Scientist: The target's only tryptophan sits in a strand at the site where a 78-residue minibinder is modelled. The protein is an NFACT RNA binding domain-containing protein from Bacillota, possibly just one domain of it.

Target: MANFQKKLRKKQYWFHVKDIPGSHVILQTTEPTDAEIQEAAEIAAYYSKAQSSAHVQVDYVEVKRVKKPNGAKPGFVIYTGQNSIEVTPQPNKIDQMKL

Starting binder: GPEEERERLLAEARRVLSLIFDEEDLESLRIVAIIPLGDGRMLIPGSEFRSPDPAAQAWYDENFGKNLTEEQARRLFQ

The predicted pose of the binder on its target:
Amino acid sequence: MANFQKKLRKKQYWFHVKDIPGSHVILQTTEPTDAEIQEAAEIAAYYSKAQSSAHVQVDYVEVKRVKKPNGAKPGFVIYTGQNSIEVTPQPNKIDQMKL
Amino acid sequence: GPEEERERLLAEARRVLSLIFDEEDLESLRIVAIIPLGDGRMLIPGSEFRSPDPAAQAWYDENFGKNLTEEQARRLFQ
Repeated sequence: MANFQKKLRKKQYWFHVKDIPGSHVILQTTEPTDAEIQEAAEIAAYYSKAQSSAHVQVDYVEVKRVKKPNGAKPGFVIYTGQNSIEVTPQPNKIDQMKL
Repeated sequence: GPEEERERLLAEARRVLSLIFDEEDLESLRIVAIIPLGDGRMLIPGSEFRSPDPAAQAWYDENFGKNLTEEQARRLFQ
């Protein structure tokens, strides 16, 4: 049982717009596809101060490389080893995805 | 049923967010959406922080989750 679950272990990827305020977006998956990365980045761009921009830079990295510094205010993190992707927010698509 | 599935997704989302955020942050964090992708995959936009501390709330209102790379942090905190 444990060994079988290790073969299917999910990882968590953190997405956030570069250098501007925005939401923390987490993608949990075993192996991220390019489509999943694109979609998560579009969501991060939509829930950000860059919501109306056509060319939004979004950083992403495994959650294990993201941390809240000791004493930092709520919602503040630092991260390293990130990848970057440029996306355009897709508000109609995202509104159809909400709970 | 659908309510049990929603509760399961919310519990998992809180667990995943705890990989980054401590208990104080989780009390302030509001999960605004959970997007299930099938096969236990999910996407969690955590877009609101609420704090009883007025200074923390004012910072959030002005910065809305602004973050830094380690390199940027080093330059600011030297």

Colleague: That is the target's Trp14. Every structure and binding verdict here comes from computation, with nothing measured. Each variant is built on the incumbent, the best design so far, and compared with it. Substitutions are always in the binder.

Scientist: Take L37I+F49L. The binder's Leu37, in its first strand, grazes the target's Leu27 and Glu36, and its loop residue Phe49 rests on the target's Pro74 and Gly75.

Colleague: That variant is predicted to bind more weakly. Ile37 reaches the target's Glu39 and Met97, but Leu49 keeps no lasting contact. An aromatic ring may cover the proline-glycine surface better, though either substitution could be responsible.

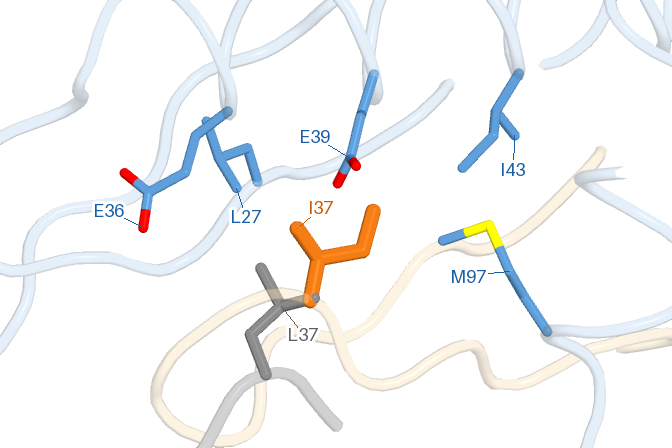
L37I near the target's Leu27, Glu36, Glu39 and Met97, with the old side chain gray, the new one orange and target residues blue. Here and below, any dashes link polar atoms that lie close in one sampled model; the text goes by what most predictions agree on, which may be fewer bonds.

Scientist: And K66I+N67L, in a binder loop? Lys66 touches the target's Pro21. Asn67 lies against the target's Trp14, His16, Val77 and Tyr79, hydrogen bonding to His16 and the Val77 backbone.

Colleague: Predicted binding is weaker, and the binder cannot be placed reliably. Leucine is about asparagine's size but lacks its hydrogen-bonding amide. That is a plausible cause, although K66I may contribute.

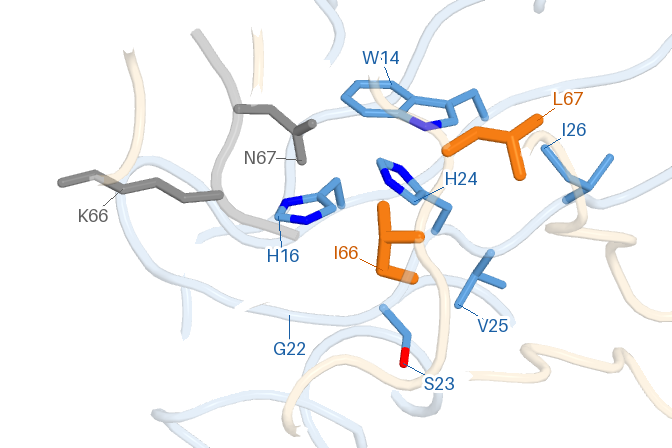
K66I+N67L laid onto the earlier design's pose, near the target's Trp14, His16 and Gly22 through Ile26.

Scientist: What about I34D? Ile34, in the binder's first strand, leans on the target's Leu99.

Colleague: Predicted binding hardly changes, so the starting design stays. Asp34 only brushes Leu99, which suggests that this hydrophobic contact at the target chain's end contributes little here.

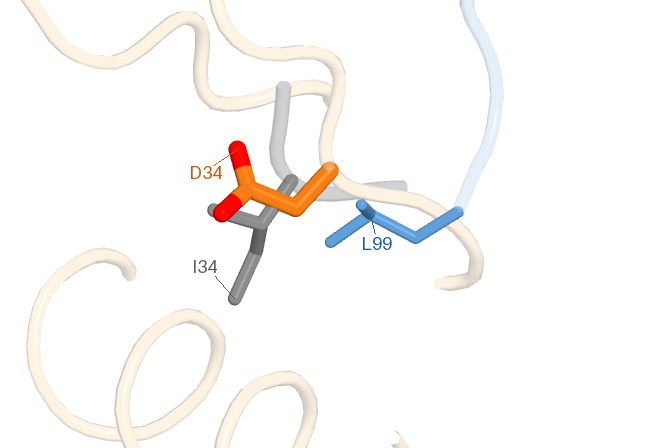
I34D beside the target's Leu99.

Scientist: How does I20Y+T69M fare? Ile20, in the binder's first helix, nestles among the target's Trp14, Val63 and Val66. Its loop residue Thr69 touches the target's Tyr79.

Colleague: It is expected to bind more weakly, and its placement is uncertain. Tyrosine may be too bulky or polar for that hydrophobic patch, but T69M clouds the attribution.

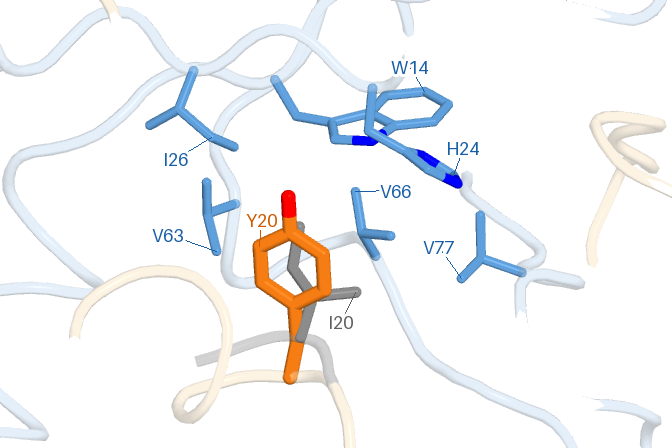
I20Y among the target's Trp14, His24, Ile26, Val63, Val66 and Val77.

Scientist: And I20R alone, replacing the same isoleucine against the target's Trp14 and valines?

Colleague: The model has it binding far more weakly, without a trustworthy pose. Burying a charge among nonpolar side chains is probably costly. Both replacements are larger and more polar than isoleucine, so a compact hydrophobe seems to suit this spot.

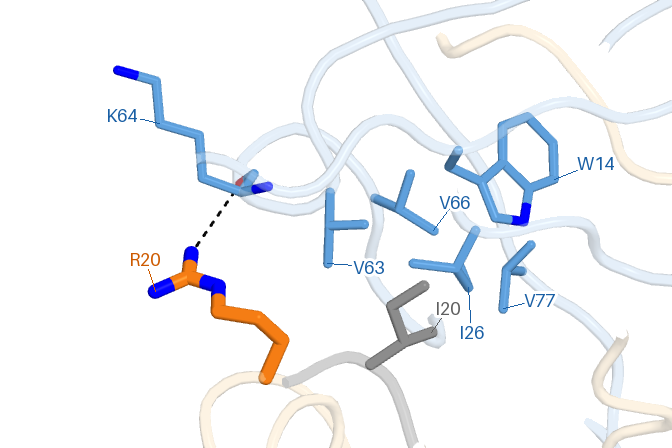
I20R among the target's Trp14, Ile26, Val63, Lys64, Val66 and Val77.

Scientist: Consider L19M+R41E. Leu19, in the binder's first helix, contacts the target's Gln12 and Val63. Arg41, in its second strand, touches the target's Thr29 and forms a salt bridge with Glu36.

Colleague: The prediction is about level, and the incumbent stands. Met19 keeps leucine's partners. Glu41 hydrogen bonds to Thr29 but puts a like charge near Glu36. Either the salt bridge matters little or the gains offset its loss.

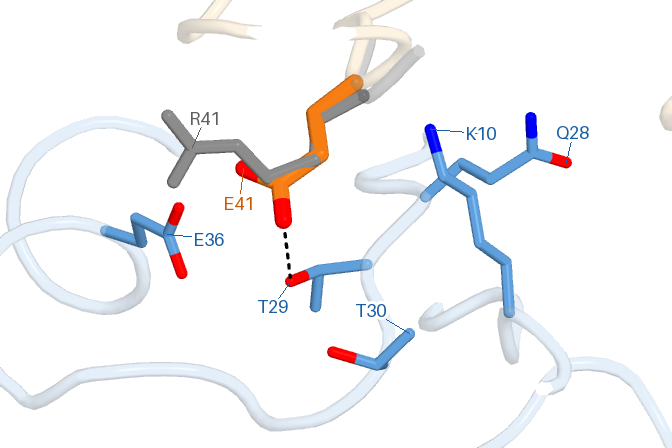
R41E near the target's Thr29 and Glu36.

Scientist: What does P45I do? Pro45, in the binder's second strand, sits against the target's Ile43 and Tyr47.

Colleague: This one is predicted to bind more tightly and becomes the incumbent. Ile45 retains those partners and adds the target's Val25. It probably fills the hydrophobic space between the target's strand and helix better, and its branched side chain suits a strand more than proline does.

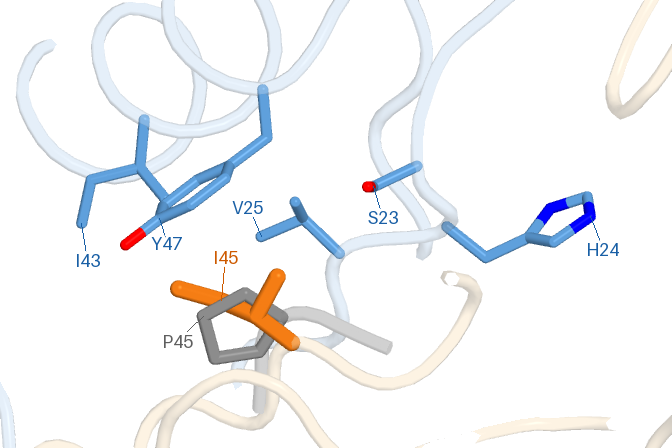
P45I beside the target's Val25, Ile43 and Tyr47.

Scientist: In that same strand, L43I+G46A? The binder's Leu43 contacts the target's Leu27 and Ala40, while its Gly46 pairs backbone to backbone with the target's His24.

Colleague: Tighter binding is predicted, and both are carried forward. The binder's Ile43 touches the target's Leu27 and the target's own Ile43, and Ala46 preserves the backbone bond. Isoleucine favors strands and alanine is less flexible than glycine, so either might steady the pairing.

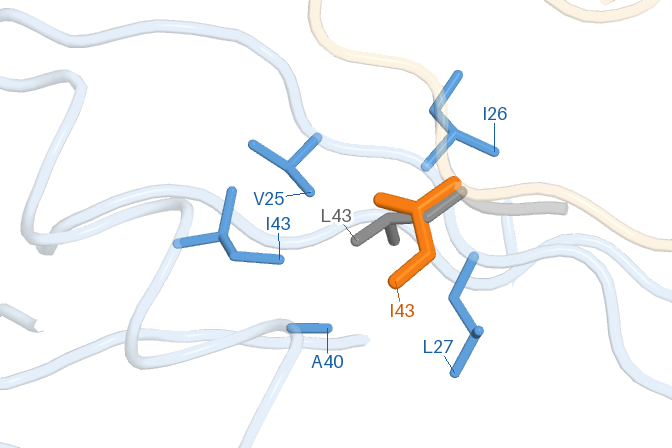
L43I facing the target's Val25, Leu27, Ala40 and Ile43.

Scientist: What of E70A+A73K, in the binder's fourth helix? Glu70 makes a backbone bond with the target's Tyr79 and touches Thr80. The binder's Ala73 meets the target's Ile78.

Colleague: Predicted binding is much the same, so neither is kept. The pose shifts, and both new residues lack stable contacts. Those peripheral interactions may be dispensable, or the shift may compensate.

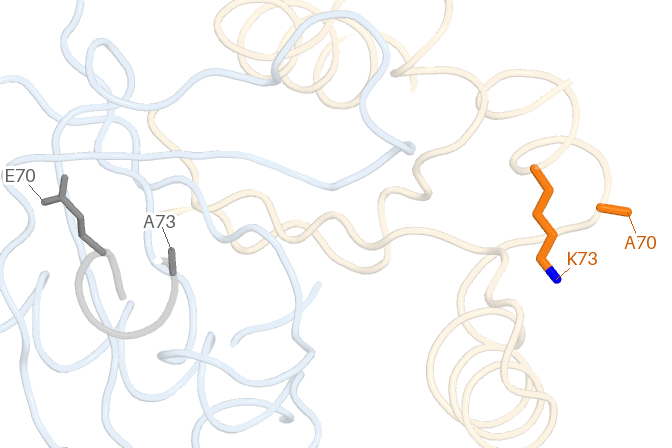
E70A+A73K with the old binder laid onto the new pose, and no target residue close enough to draw.

Scientist: Suppose we take I43L+A46S. The binder's Ile43 touches the target's Leu27 and Ile43, and its Ala46 pairs with the target's His24 backbone.

Colleague: Binding comes out weaker in the prediction. Leu43 contacts the target's Val25, Leu27 and Ala40, and Ser46 adds hydrogen bonds at the target's Ser23 and His24, so extra bonds guarantee nothing. A preference for isoleucine at 43 fits both variants here, but position 46 changes each time too.

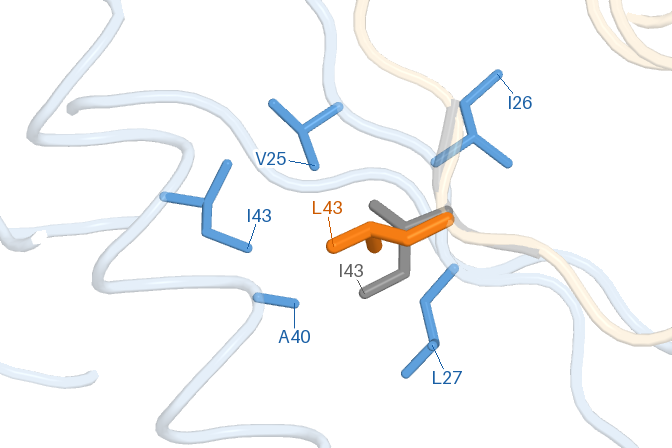
I43L facing the target's Val25, Leu27, Ala40 and Ile43.

Scientist: And R6N+E70L? Arg6, in the binder's first helix, skims the target's Lys98 and Leu99. Its Glu70 has the backbone bond to the target's Tyr79 and the contact with Thr80.

Colleague: No real change is predicted, and the incumbent remains. Asn6 has no persistent partner. Leu70 loses Thr80 but keeps the backbone bond, which needs no particular side chain.

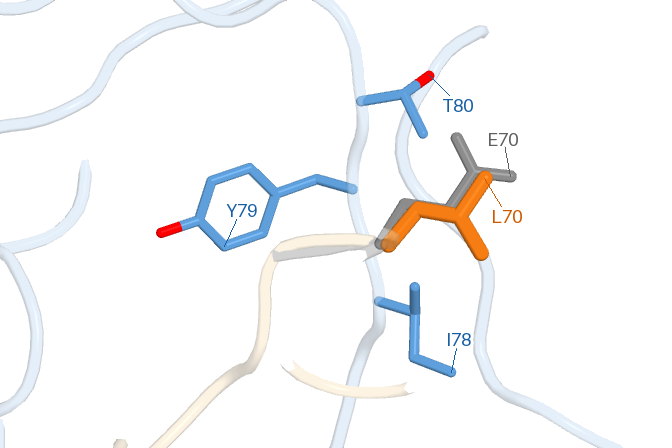
E70L near the target's Ile78, Tyr79 and Thr80.

Scientist: How about D39A+E70Y? The binder's loop residue Asp39 has no consistent target contact, and its Glu70 still meets the target's Tyr79 and Thr80.

Colleague: The pair is predicted to bind more tightly, making it the incumbent. Ala39 just reaches the target's Lys10, and Tyr70 keeps only the backbone bond. Nearby in the first loop's place, the binder's Gly40 gains a backbone hydrogen bond to the target's Gln28 while its neighbors lose some. These contacts don't explain the gain, and neither substitution can claim it alone.

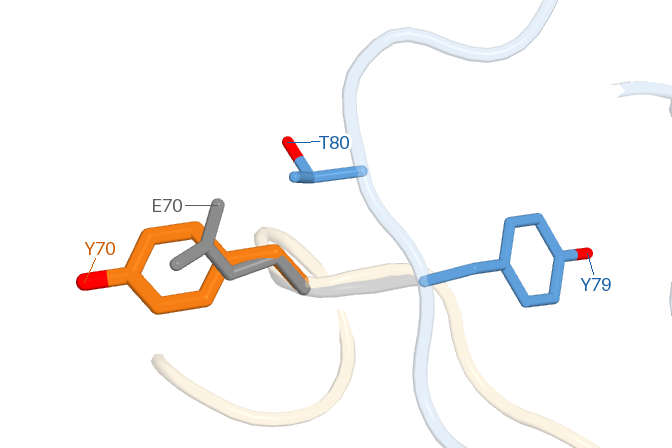
E70Y beside the target's Tyr79 and Thr80.

Scientist: Then D61E+K66Q? Asp61, in the binder's third helix, lightly touches the target's Lys49, and its Lys66 rests on the target's Pro21.

Colleague: Computed binding is essentially unchanged, so they are left out. Glu61 drifts from Lys49, and Gln66 hydrogen bonds to the target's Asp19 backbone. Lysine seems unnecessary at 66, which points tentatively toward N67L in the earlier K66I+N67L result.

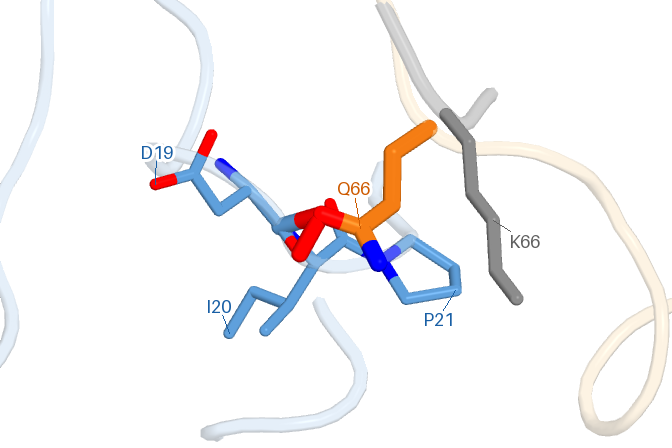
K66Q near the target's Asp19, Ile20 and Pro21.

Scientist: Back in the binder's first helix, L17F+L19D? Leu17 grazes the target's Ile26, and Leu19 lies against the target's Gln12 and Val63.

Colleague: Weaker binding is expected. Phe17 settles against the target's His24 and Ile26, but Asp19 only skims its Val63 and Val66, and the binder's Ile20 loses Trp14. Since methionine appears tolerated at 19, a charge beside the hydrophobic patch is a likely cause, though phenylalanine could also crowd it.

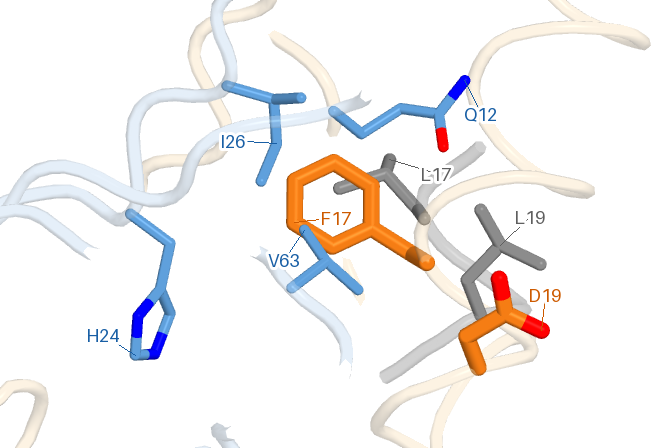
L17F+L19D near the target's Gln12, His24, Ile26 and Val63.

Scientist: What happens with S28D+D61E? Ser28, in the binder's second helix, brushes the target's Pro74, as its Asp61 does the target's Lys49.

Colleague: The variant is predicted to bind about as well and is not adopted. Both contacts stay marginal, probably leaving little to gain or lose.

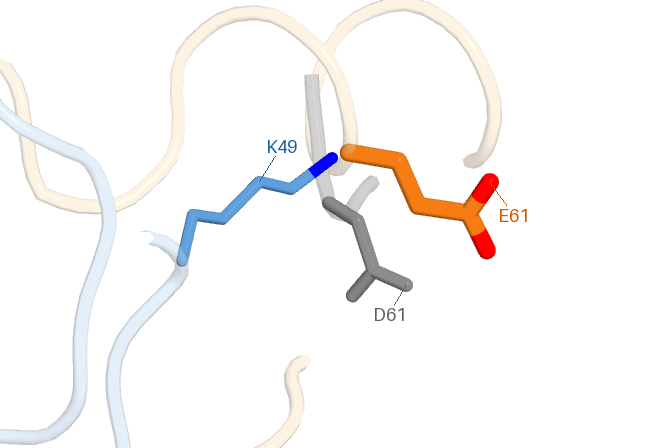
D61E beside the target's Lys49.

Scientist: And G40H+Q72R? The binder's loop residue Gly40 makes a backbone hydrogen bond to the target's Gln28. Gln72, in its fourth helix, hydrogen bonds to the target's Asp19.

Colleague: It is modelled as binding more weakly. Both bonds vanish: His40 touches the target's Leu8 instead, and Arg72 finds no regular partner despite its charge complementing aspartate. The loop may need glycine's flexibility, or glutamine's bond may matter.

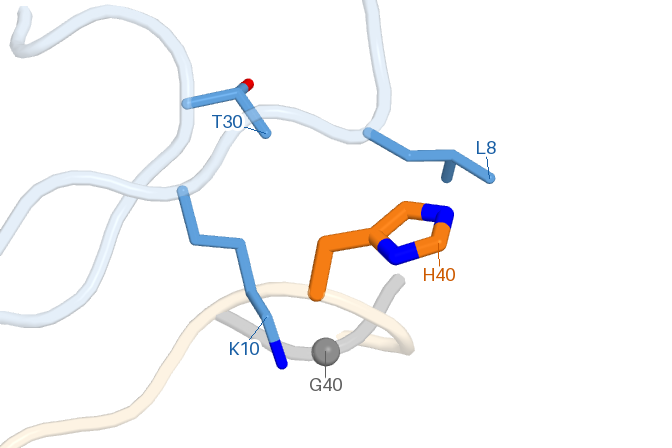
G40H near the target's Leu8, Lys10 and Thr30.

Scientist: What about D61E by itself, where the binder's Asp61 grazes the target's Lys49?

Colleague: Predicted binding holds steady, and so does the incumbent. The longer acid still only brushes Lys49, consistent with a position at the fringe.

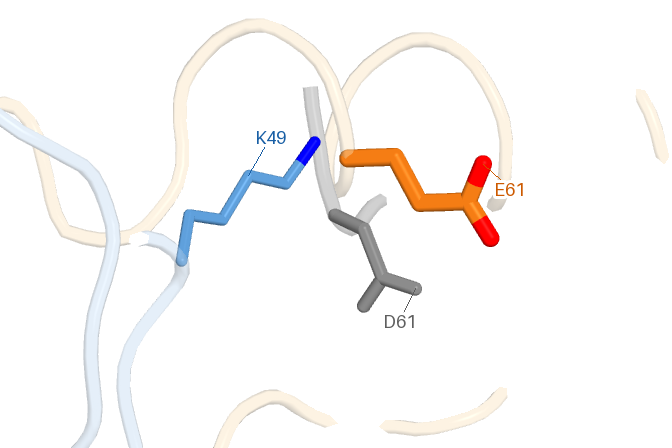
D61E alone, next to the target's Lys49.

Scientist: Which design comes out best overall?

Colleague: The one carrying D39A+L43I+P45I+G46A+E70Y. It is predicted to bind far more tightly than the start, with a confidently modelled interface.

Final binder: GPEEERERLLAEARRVLSLIFDEEDLESLRIVAIIPLGAGRMIIIASEFRSPDPAAQAWYDENFGKNLTYEQARRLFQ

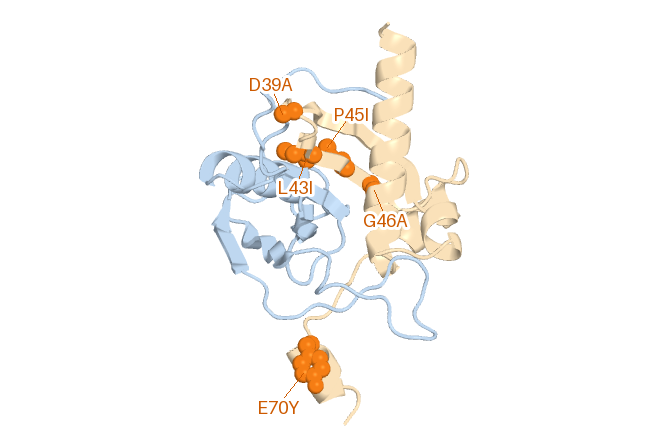
The final complex, with the target pale blue, the binder pale orange and side chains that differ from the start as orange spheres.

Scientist: So what does this target want from a binder?

Colleague: The predictions favor a binder strand that pairs with the target's His24, Ile26 and Gln28 and presents branched hydrophobes toward its Val25, Leu27, Ile43 and Tyr47. Isoleucine at binder position 45 has the clearest support, while isoleucine at 43 with alanine at 46 is favored as a pair. The target's Trp14, Val63 and Val66 patch appears to want a compact hydrophobe at binder position 20 and a nonpolar neighbor at 19.

On less direct evidence, the predictions favor keeping the binder's Asn67 for its bonds to the target's His16 and Val77, along with binder Phe49, Gly40 and Gln72. Alanine at 39 with tyrosine at 70 helps for unclear reasons, and binder positions 6, 28, 34 and 61 look tolerant. Above all, the predictions argue against charged or bulky polar side chains in the patch beside the target's Trp14.